# Nanobody mutations against an Actinomycetota anti-sigma factor antagonist

Target, an anti-sigma factor antagonist from an Actinomycetota bacterium: MPWADDIAIFCQGRAMELDVSSRVGGSGARVNILRCSGNLDLETVDIFTGAALPLLETDGKPLIVDLSGVSFIDSMGLSGLIAALSHAREVELGLDLVVNTERVSRLLSLTGVDVLMPIHESLQGALASN

Starting nanobody (VHH): QVKLEESGGGLVQAGRSLRLSCAASEHFSNLLIIGWFRQAPGKERESVAVIHIIGGITSYADSVKGRFTISRDNAKKTLYLQMNSLKPEDTAVYYCAALPLYSGLDFSWGQGTQVTVSS

Predicted starting complex, target first:
Amino acid sequence: MPWADDIAIFCQGRAMELDVSSRVGGSGARVNILRCSGNLDLETVDIFTGAALPLLETDGKPLIVDLSGVSFIDSMGLSGLIAALSHAREVELGLDLVVNTERVSRLLSLTGVDVLMPIHESLQGALASN
Amino acid sequence: QVKLEESGGGLVQAGRSLRLSCAASEHFSNLLIIGWFRQAPGKERESVAVIHIIGGITSYADSVKGRFTISRDNAKKTLYLQMNSLKPEDTAVYYCAALPLYSGLDFSWGQGTQVTVSS
């Protein structure tokens, strides 16, 4: 298998794809963006944390986790979001979420995650706040 | 699967305090979340105070910050909610709830305990 296909097949086998980028936020400073698509669950949470935690450590930049492409989240996926938040607090960086589905938004509200970190309905809104 | 049993509810005058307890059937290390939720008449159930076990992070609803304190005793498998400066708008059925690790989204709920705050 080609290397690119190996990564894509591995993500498809775990039903999650990640995209990392960097943009200038409303403050004029650069912000890292981790866009997640598919499921965030037991099968995929280690892929998520494996991307999110180094972004918080290596650049000293705030992180936006864009969950707009996430169709399913379970308890293990939620544990990954909390681990990322805990790490962001340790290194004194911001962590913001983008959530535009009612299902995920209601889960975050039920679990109290929505009072722990800023949640935006769009990436544009999240960037403007950074 | 987790059995949860609340106690400590009752009728109380505004400005006074109550302490709720919740006995759990499992050690808290098996849980992602344990917390207090409430449902007032005609309203949807809402989170009041939640412990996120993995991160060691506690969240509070804005309406209770500074007045309510969640705590736990791991050895006794018991969760507490200290409710100070109670207001009539705190009147609700209070539920203990937990989300176990590896459970999907299969929350376990207690039967609830009524808290009524009179003016």

The site is a largely helical surface of the target. It runs from Asp74 and Ser75 along Leu78, Ile82 and Ser86, and includes a neighboring patch around Leu107, Leu110, Thr111 and Leu116. The nanobody meets it with all three CDR loops and part of its framework. Numbering is sequential along each chain and follows no antibody scheme.

All structures and binding effects here are computed, and none is measured. Each round mutates the best design so far, called the incumbent, and is compared with it.

## Round 1: His52→Glu and Leu105→Val

It seems from the model that His52→Glu with Leu105→Val is very unfavorable to binding. In CDR2, His52 packs against the target's Ile82, Thr111 and Leu116 and hydrogen-bonds to the Thr111 backbone, while Glu52 keeps only Ile82 and Leu116. In CDR3, the shorter Val105 still touches the target's Asp74 but loses Leu107. The whole pose also shifts. A charge among hydrophobic residues and the lost reach could both be costly, and this round cannot separate them.

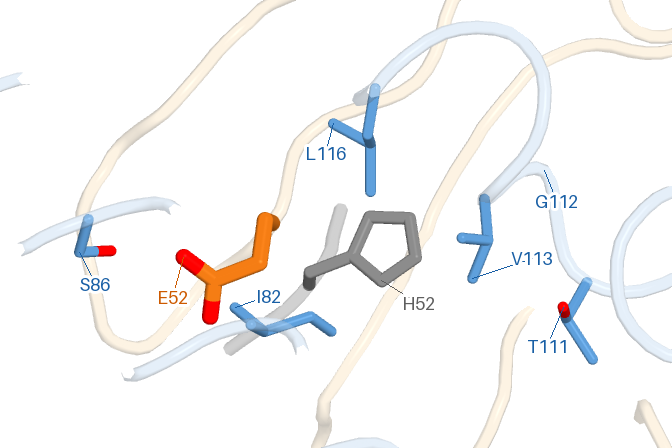
His52→Glu near the target's Ile82, Thr111 and Leu116, with the old side chain in gray, the new one in orange and target residues in blue. Only one of the repeated predictions is pictured each time, with dashes for its possible hydrogen bonds; the text follows the consensus of the predictions, so the two can differ.

## Round 2: Val50→Gln

The Val50→Gln variant is predicted to bind less strongly. Val50 in CDR2 only grazes the target's Thr111, whereas Gln50 packs against it and hydrogen-bonds to the backbone of Leu110. However, the binder's His52 loses its packing on Thr111, and its Gly104 loses both hydrogen bonds to the target's Ser75. The new bond apparently costs more than it brings, so Val50 stays.

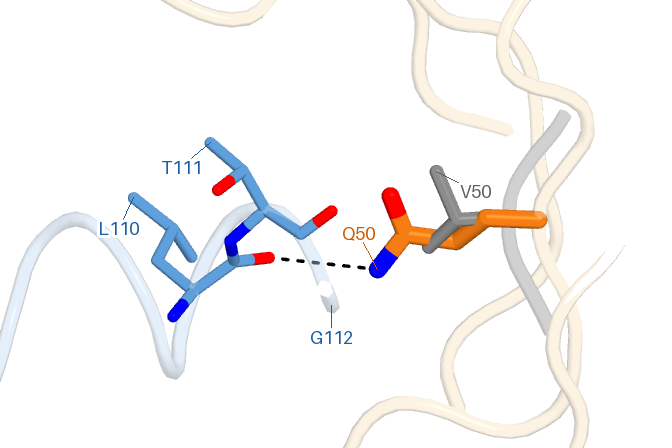
Val50→Gln beside the target's Leu110, Thr111 and Gly112.

## Round 3: Thr58→Ile

The predicted effect of Thr58→Ile is improved engagement of the target. Both threonine and isoleucine at this CDR2 position make only glancing contact with the target's Leu116, so the contacts do not explain the gain. Ile58 is carried forward.

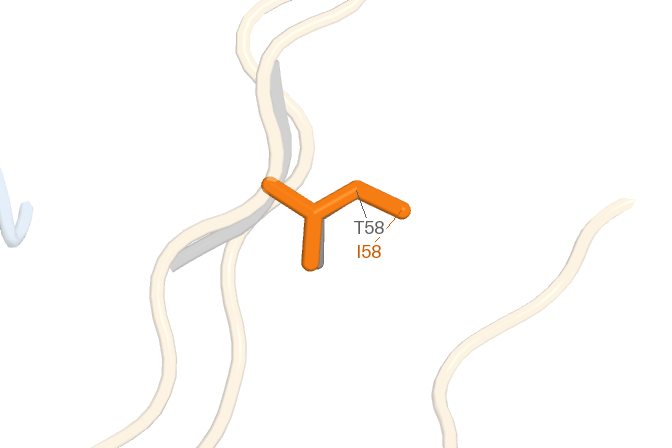
Thr58→Ile, with no target residue close enough to be drawn.

## Round 4: Leu105→Pro

Consider Leu105→Pro: relative to the incumbent, predicted affinity is much lower. Pro105 keeps leucine's contact with the target's Leu107 but loses Asp74. Next to it, the binder's Gly104 gives up its hydrogen bonds to the target's Ser75, and new ones form from Pro100 and Ser103. Proline restricts the backbone and has no amide hydrogen, so it plausibly forces CDR3 into a less suitable shape. Leu105 stays.

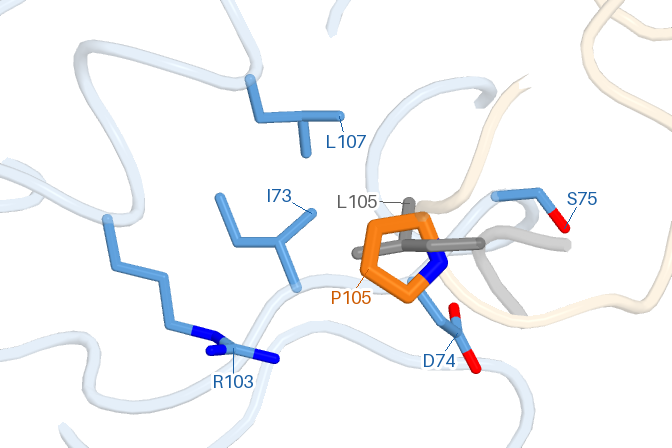
Leu105→Pro near the target's Asp74, Ser75 and Leu107.

## Round 5: Gly104→Asp

Under Gly104→Asp, predicted affinity falls steeply. Gly104 uses its backbone to make two hydrogen bonds with the target's Ser75, one of them to the serine's own backbone. Asp104 makes neither and brings a negative charge close to the target's Asp74. Lost bonds and repulsion may both contribute, and new packing of the binder's Leu105 on Ser75 does not rescue the variant.

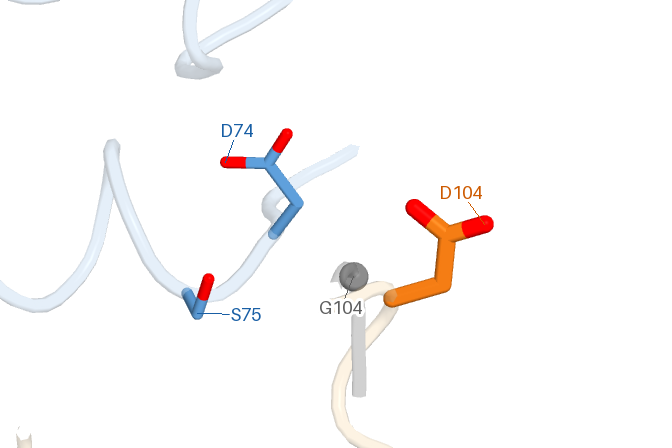
Gly104→Asp beside the target's Asp74 and Ser75.

## Round 6: Ser103→Glu

Ser103→Glu is expected to make a much poorer binder than the incumbent. This CDR3 residue hydrogen-bonds through its backbone to the target's Ser75 both before and after, so the contacts leave the drop unexplained. An added negative charge in the general vicinity of the target's Asp74 is one possible cause. Ser103 stays.

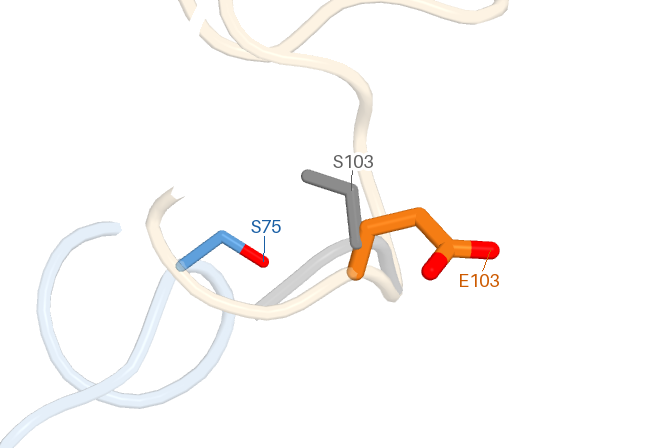
Ser103→Glu next to the target's Ser75.

## Round 7: His52→Phe

It seems that His52→Phe, modelled in the incumbent, favors binding. Phe52 gives up histidine's hydrogen bond to the target's Thr111 backbone, but it keeps the packing on Ile82, Thr111 and Leu116 and adds Val113. The binder's Leu101 also gains contact with the target's Met76. A nonpolar ring appears to suit this hydrophobic patch well enough to outweigh the lost bond. Phe52 joins Ile58 in the incumbent.

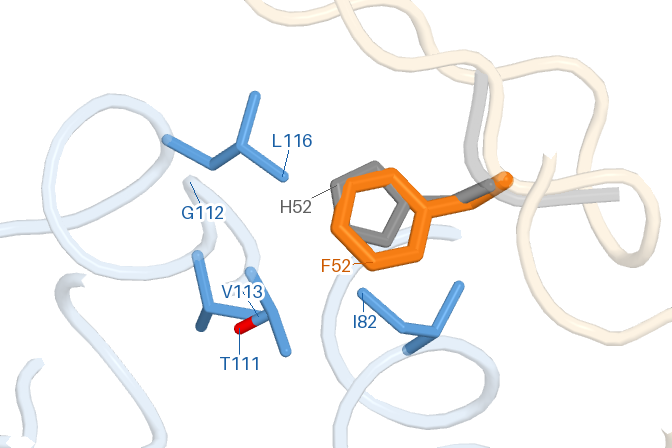
His52→Phe among the target's Ile82, Thr111, Val113 and Leu116.

## Round 8: Gly104→Asn

The Gly104→Asn variant is predicted to bind more weakly. Asn104 loses glycine's hydrogen bonds to the target's Ser75 and only brushes Phe72 and Asp74. The binder's Ser103 gains bonds to Ser75, while its Tyr102 loses one. Asparagine is neutral, so repulsion from Asp74 is unlikely to be the whole problem at this position.

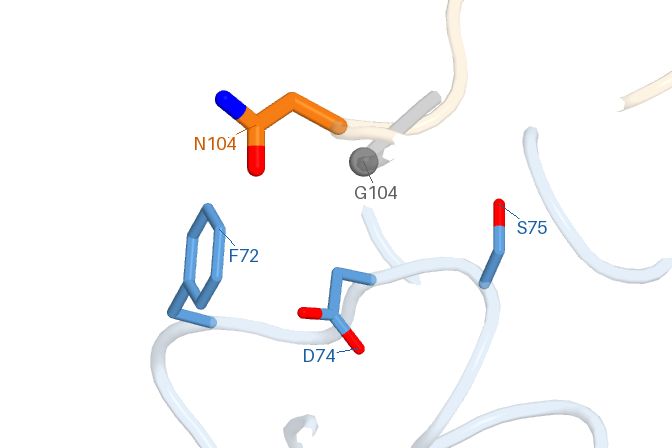
Gly104→Asn near the target's Phe72, Asp74 and Ser75.

## Round 9: Gly104→Ala

The computed effect of Gly104→Ala is greatly reduced engagement of the target. Ala104 has no stable contact with it, and new contacts from the binder's Ser103 and Leu105 to the target's Ser75 do not compensate. Aspartate, asparagine and alanine all lose the same two hydrogen bonds. This suggests that the loop needs glycine's small size or backbone freedom to meet Ser75, and Gly104 stays.

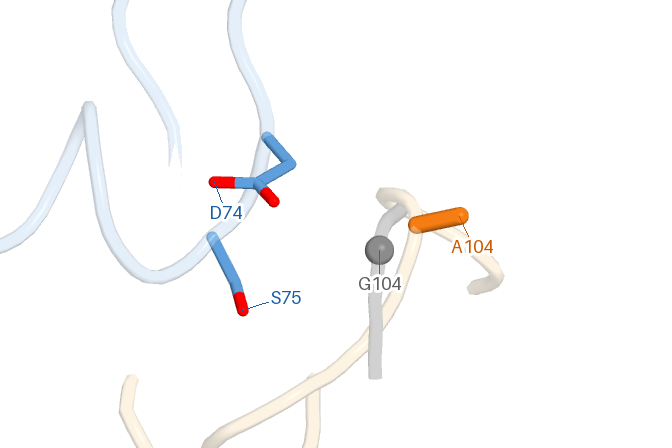
Gly104→Ala beside the target's Asp74 and Ser75.

## Round 10: Leu32→Thr and Phe52→Leu

Consider Leu32→Thr together with Phe52→Leu: predicted affinity is far below the incumbent's. In CDR1, Leu32 packs on the target's Ser75, Leu78 and Ser79. Thr32 loses Ser75, keeps the other two and adds a hydrogen bond to Ser79. Leu52 retains the target's Ile82, Val113 and Leu116 but loses Thr111, which the binder's Val50 now packs against. This round alone cannot apportion the drop, and neither mutation is kept.

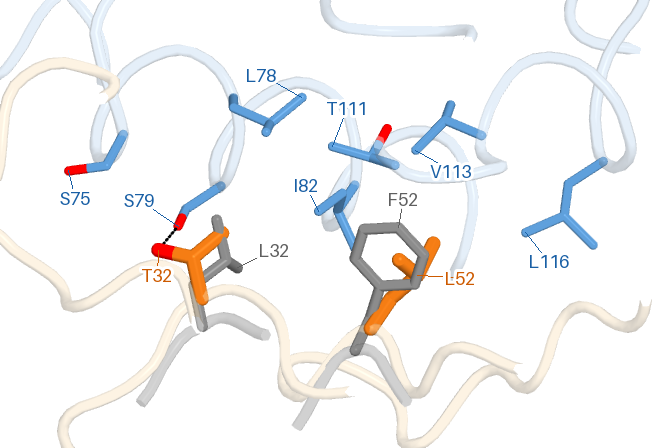
Leu32→Thr and Phe52→Leu, with the target's Ser75, Leu78, Ser79, Ile82, Thr111, Val113 and Leu116.

## Round 11: Leu32→Arg and Tyr102→His

Under Leu32→Arg and Tyr102→His, predicted affinity drops sharply. The model cannot place this variant reliably, so its contacts are unknown. In the incumbent, Leu32 rests on the target's Ser75, Leu78 and Ser79, while Tyr102 in CDR3 packs on the target's Leu42 and Met76 and bonds through its backbone to Ser75. Both replacements are more polar, and either could upset that packing.

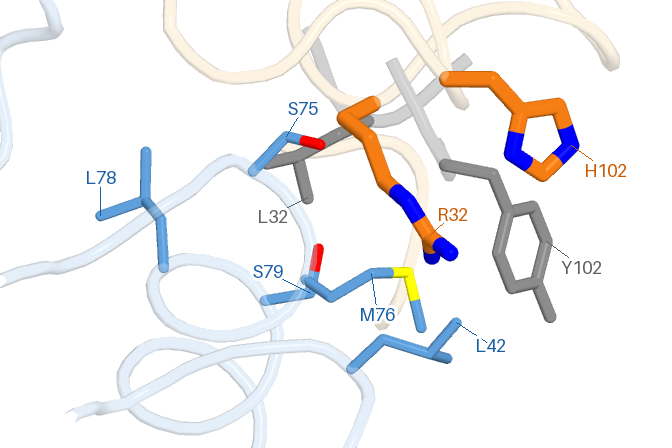
Leu32→Arg and Tyr102→His, with the target's Leu42, Ser75, Met76, Leu78 and Ser79.

## Round 12: Phe52→Leu

Phe52→Leu alone is expected to give a far weaker binder than the incumbent. Leu52 again touches the target's Ile82, Val113 and Leu116 but misses Thr111. Elsewhere some contacts form, but the binder's Leu101 leaves the target's Met76 and its Gly104 loses one bond to Ser75. Hydrophobicity alone seems insufficient, since the two rings tried here reach Thr111 and neither leucine nor glutamate does. This mutation could account for round 10, which leaves the effect of Thr32 unknown. Phe52 stays.

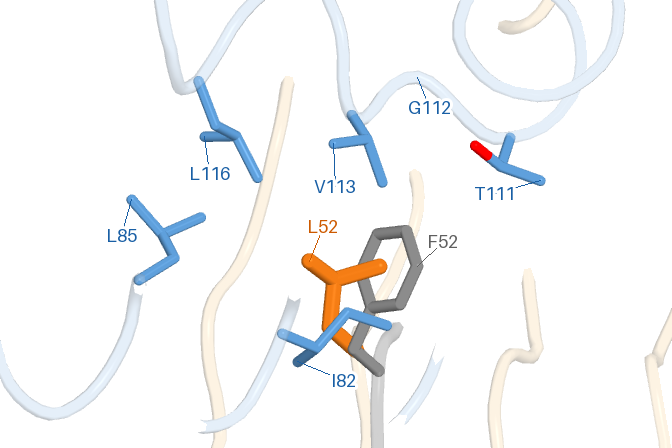
Phe52→Leu among the target's Ile82, Thr111, Val113 and Leu116.

## Round 13: Leu32→Val and Ile33→Leu

It seems from the model that Leu32→Val with Ile33→Leu is favorable to binding. Both CDR1 positions keep their partners on the target: Ser75, Leu78 and Ser79 for Val32, and Thr111 for Leu33. The binder's Phe107 in CDR3 also gains packing on Thr111. The reshaped nonpolar pair may let the loops fit more closely, though neither mutation can be credited separately. Both are carried forward.

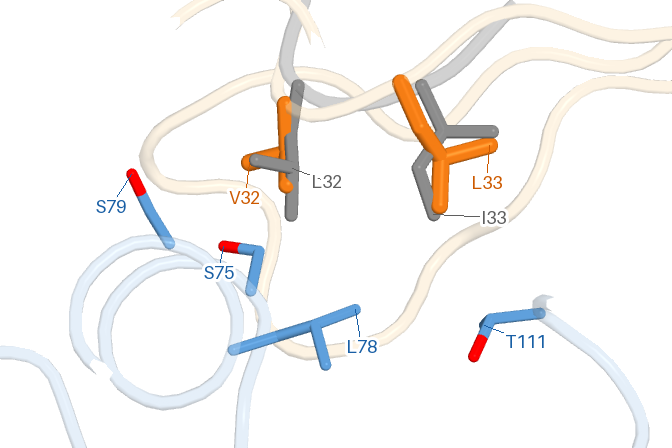
Leu32→Val and Ile33→Leu against the target's Ser75, Leu78, Ser79 and Thr111.

## Round 14: Val32→Arg and Leu99→Phe

The variant with Val32→Arg and Leu99→Phe is predicted to bind much less strongly. No dependable pose emerges for it. In the incumbent, Val32 and the CDR3 residue Leu99 both pack on the target's Ser75, so larger side chains may crowd that spot. Arg32 is common to both variants that cannot be placed, which makes it suspect, but it is never tested alone. Val32 and Leu99 stay.

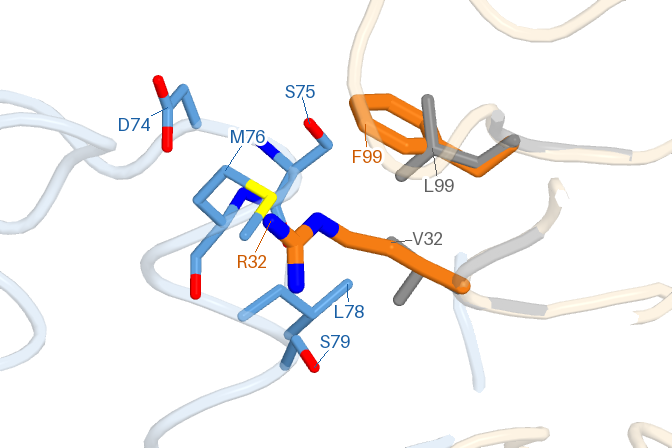
Val32→Arg and Leu99→Phe laid onto the incumbent's pose, near the target's Ser75, Met76, Leu78 and Ser79.

## Round 15: Leu101→Ile

With Leu101→Ile, predicted engagement of the target is comparable to the incumbent's. Either side chain packs from CDR3 onto the target's Met76. That flexible, nonpolar partner appears to accept both branching patterns, and the incumbent keeps Leu101.

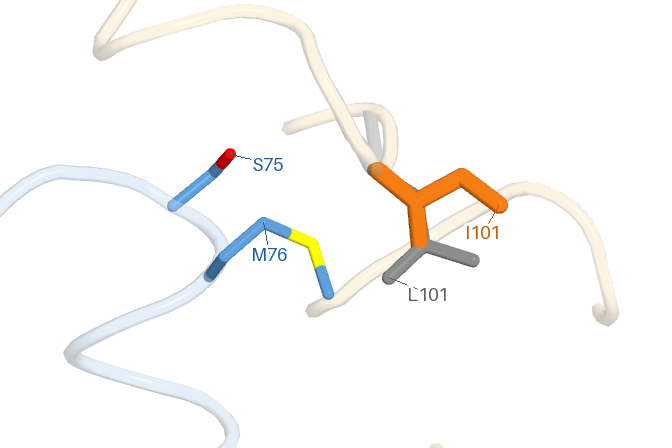
Leu101→Ile near the target's Ser75 and Met76.

## Round 16: Ile54→Met

Consider Ile54→Met: predicted affinity is neither clearly raised nor lowered. Ile54 in CDR2 packs on the target's Ile82, and the longer methionine reaches Ala83 as well. The extra contact may be too small to matter, or may be offset by the cost of ordering a flexible side chain. Ile54 stays.

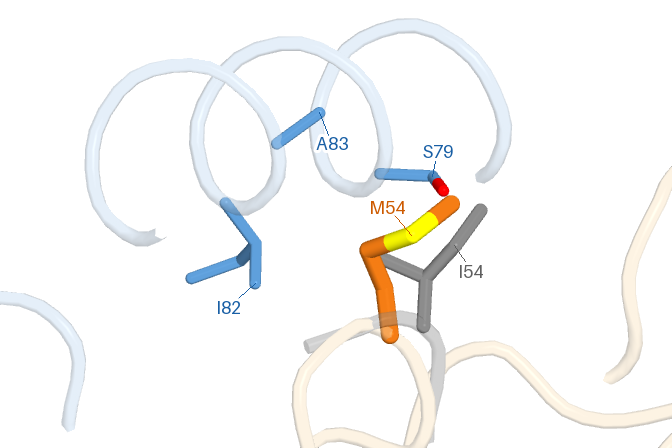
Ile54→Met near the target's Ser79, Ile82 and Ala83.

## Round 17: Gly55→Asn

Under Gly55→Asn, predicted affinity holds about steady. Gly55 in CDR2 scarcely meets the target's Ser86, while Asn55 packs against it and hydrogen-bonds to the backbone of Ile82. The new bond may do little more than replace bonds to water. The incumbent keeps Gly55.

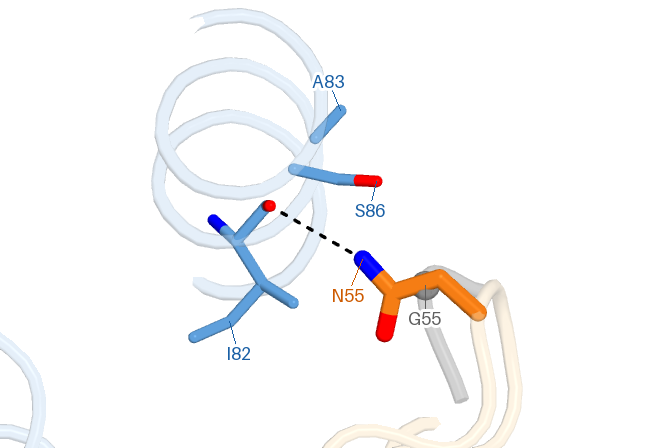
Gly55→Asn beside the target's Ile82, Ala83 and Ser86.

## Final design

The best design is the incumbent from round 13: QVKLEESGGGLVQAGRSLRLSCAASEHFSNLVLIGWFRQAPGKERESVAVIFIIGGIISYADSVKGRFTISRDNAKKTLYLQMNSLKPEDTAVYYCAALPLYSGLDFSWGQGTQVTVSS

It carries Leu32→Val, Ile33→Leu, His52→Phe and Thr58→Ile. It is predicted to bind far better than the starting nanobody, and its interface is modelled with confidence.

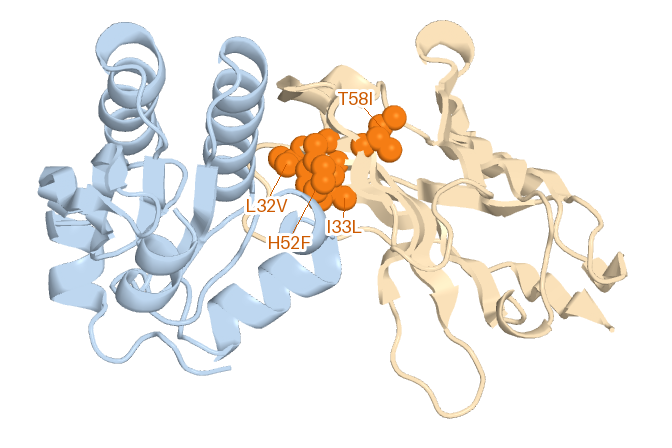
The final complex, with the target in pale blue, the binder in pale orange and the side chains that differ from the start as orange spheres.

## What this target wants from a binder

On the hydrophobic patch formed by the target's Ile82, Thr111, Val113 and Leu116, the predictions favor an aromatic ring at binder position 52. Phenylalanine does better than histidine and much better than leucine. Around it, the binder's Leu33, Phe37, Ile54, Ile57 and Phe107 provide further nonpolar packing. Ile58 is also favored, for no evident reason.

At the target's Ser75, the predictions favor a CDR3 that makes hydrogen bonds through the backbones of Tyr102, Ser103 and Gly104, with glycine preferred over every replacement tried at 104. Nonpolar packing flanks these bonds: the binder's Tyr102 lies on Leu42 and Met76, and its Leu105 on Phe72, Asp74 and Leu107. In CDR1, the favored pair is a compact Val32 against the Ser75 to Ser79 stretch, with Leu33 beside it.

The predictions disfavor acidic residues at binder positions 103 and 104, proline at 105 and glutamine at 50. Glu52, Val105 and Arg32 also warrant caution, although they appear only in double mutants. Positions 54, 55 and 101 tolerate the substitutions tried. An added hydrogen bond brings no predicted gain at 50 or 55, and the designs that advance keep the Ser75 bonds while making conservative or more nonpolar substitutions.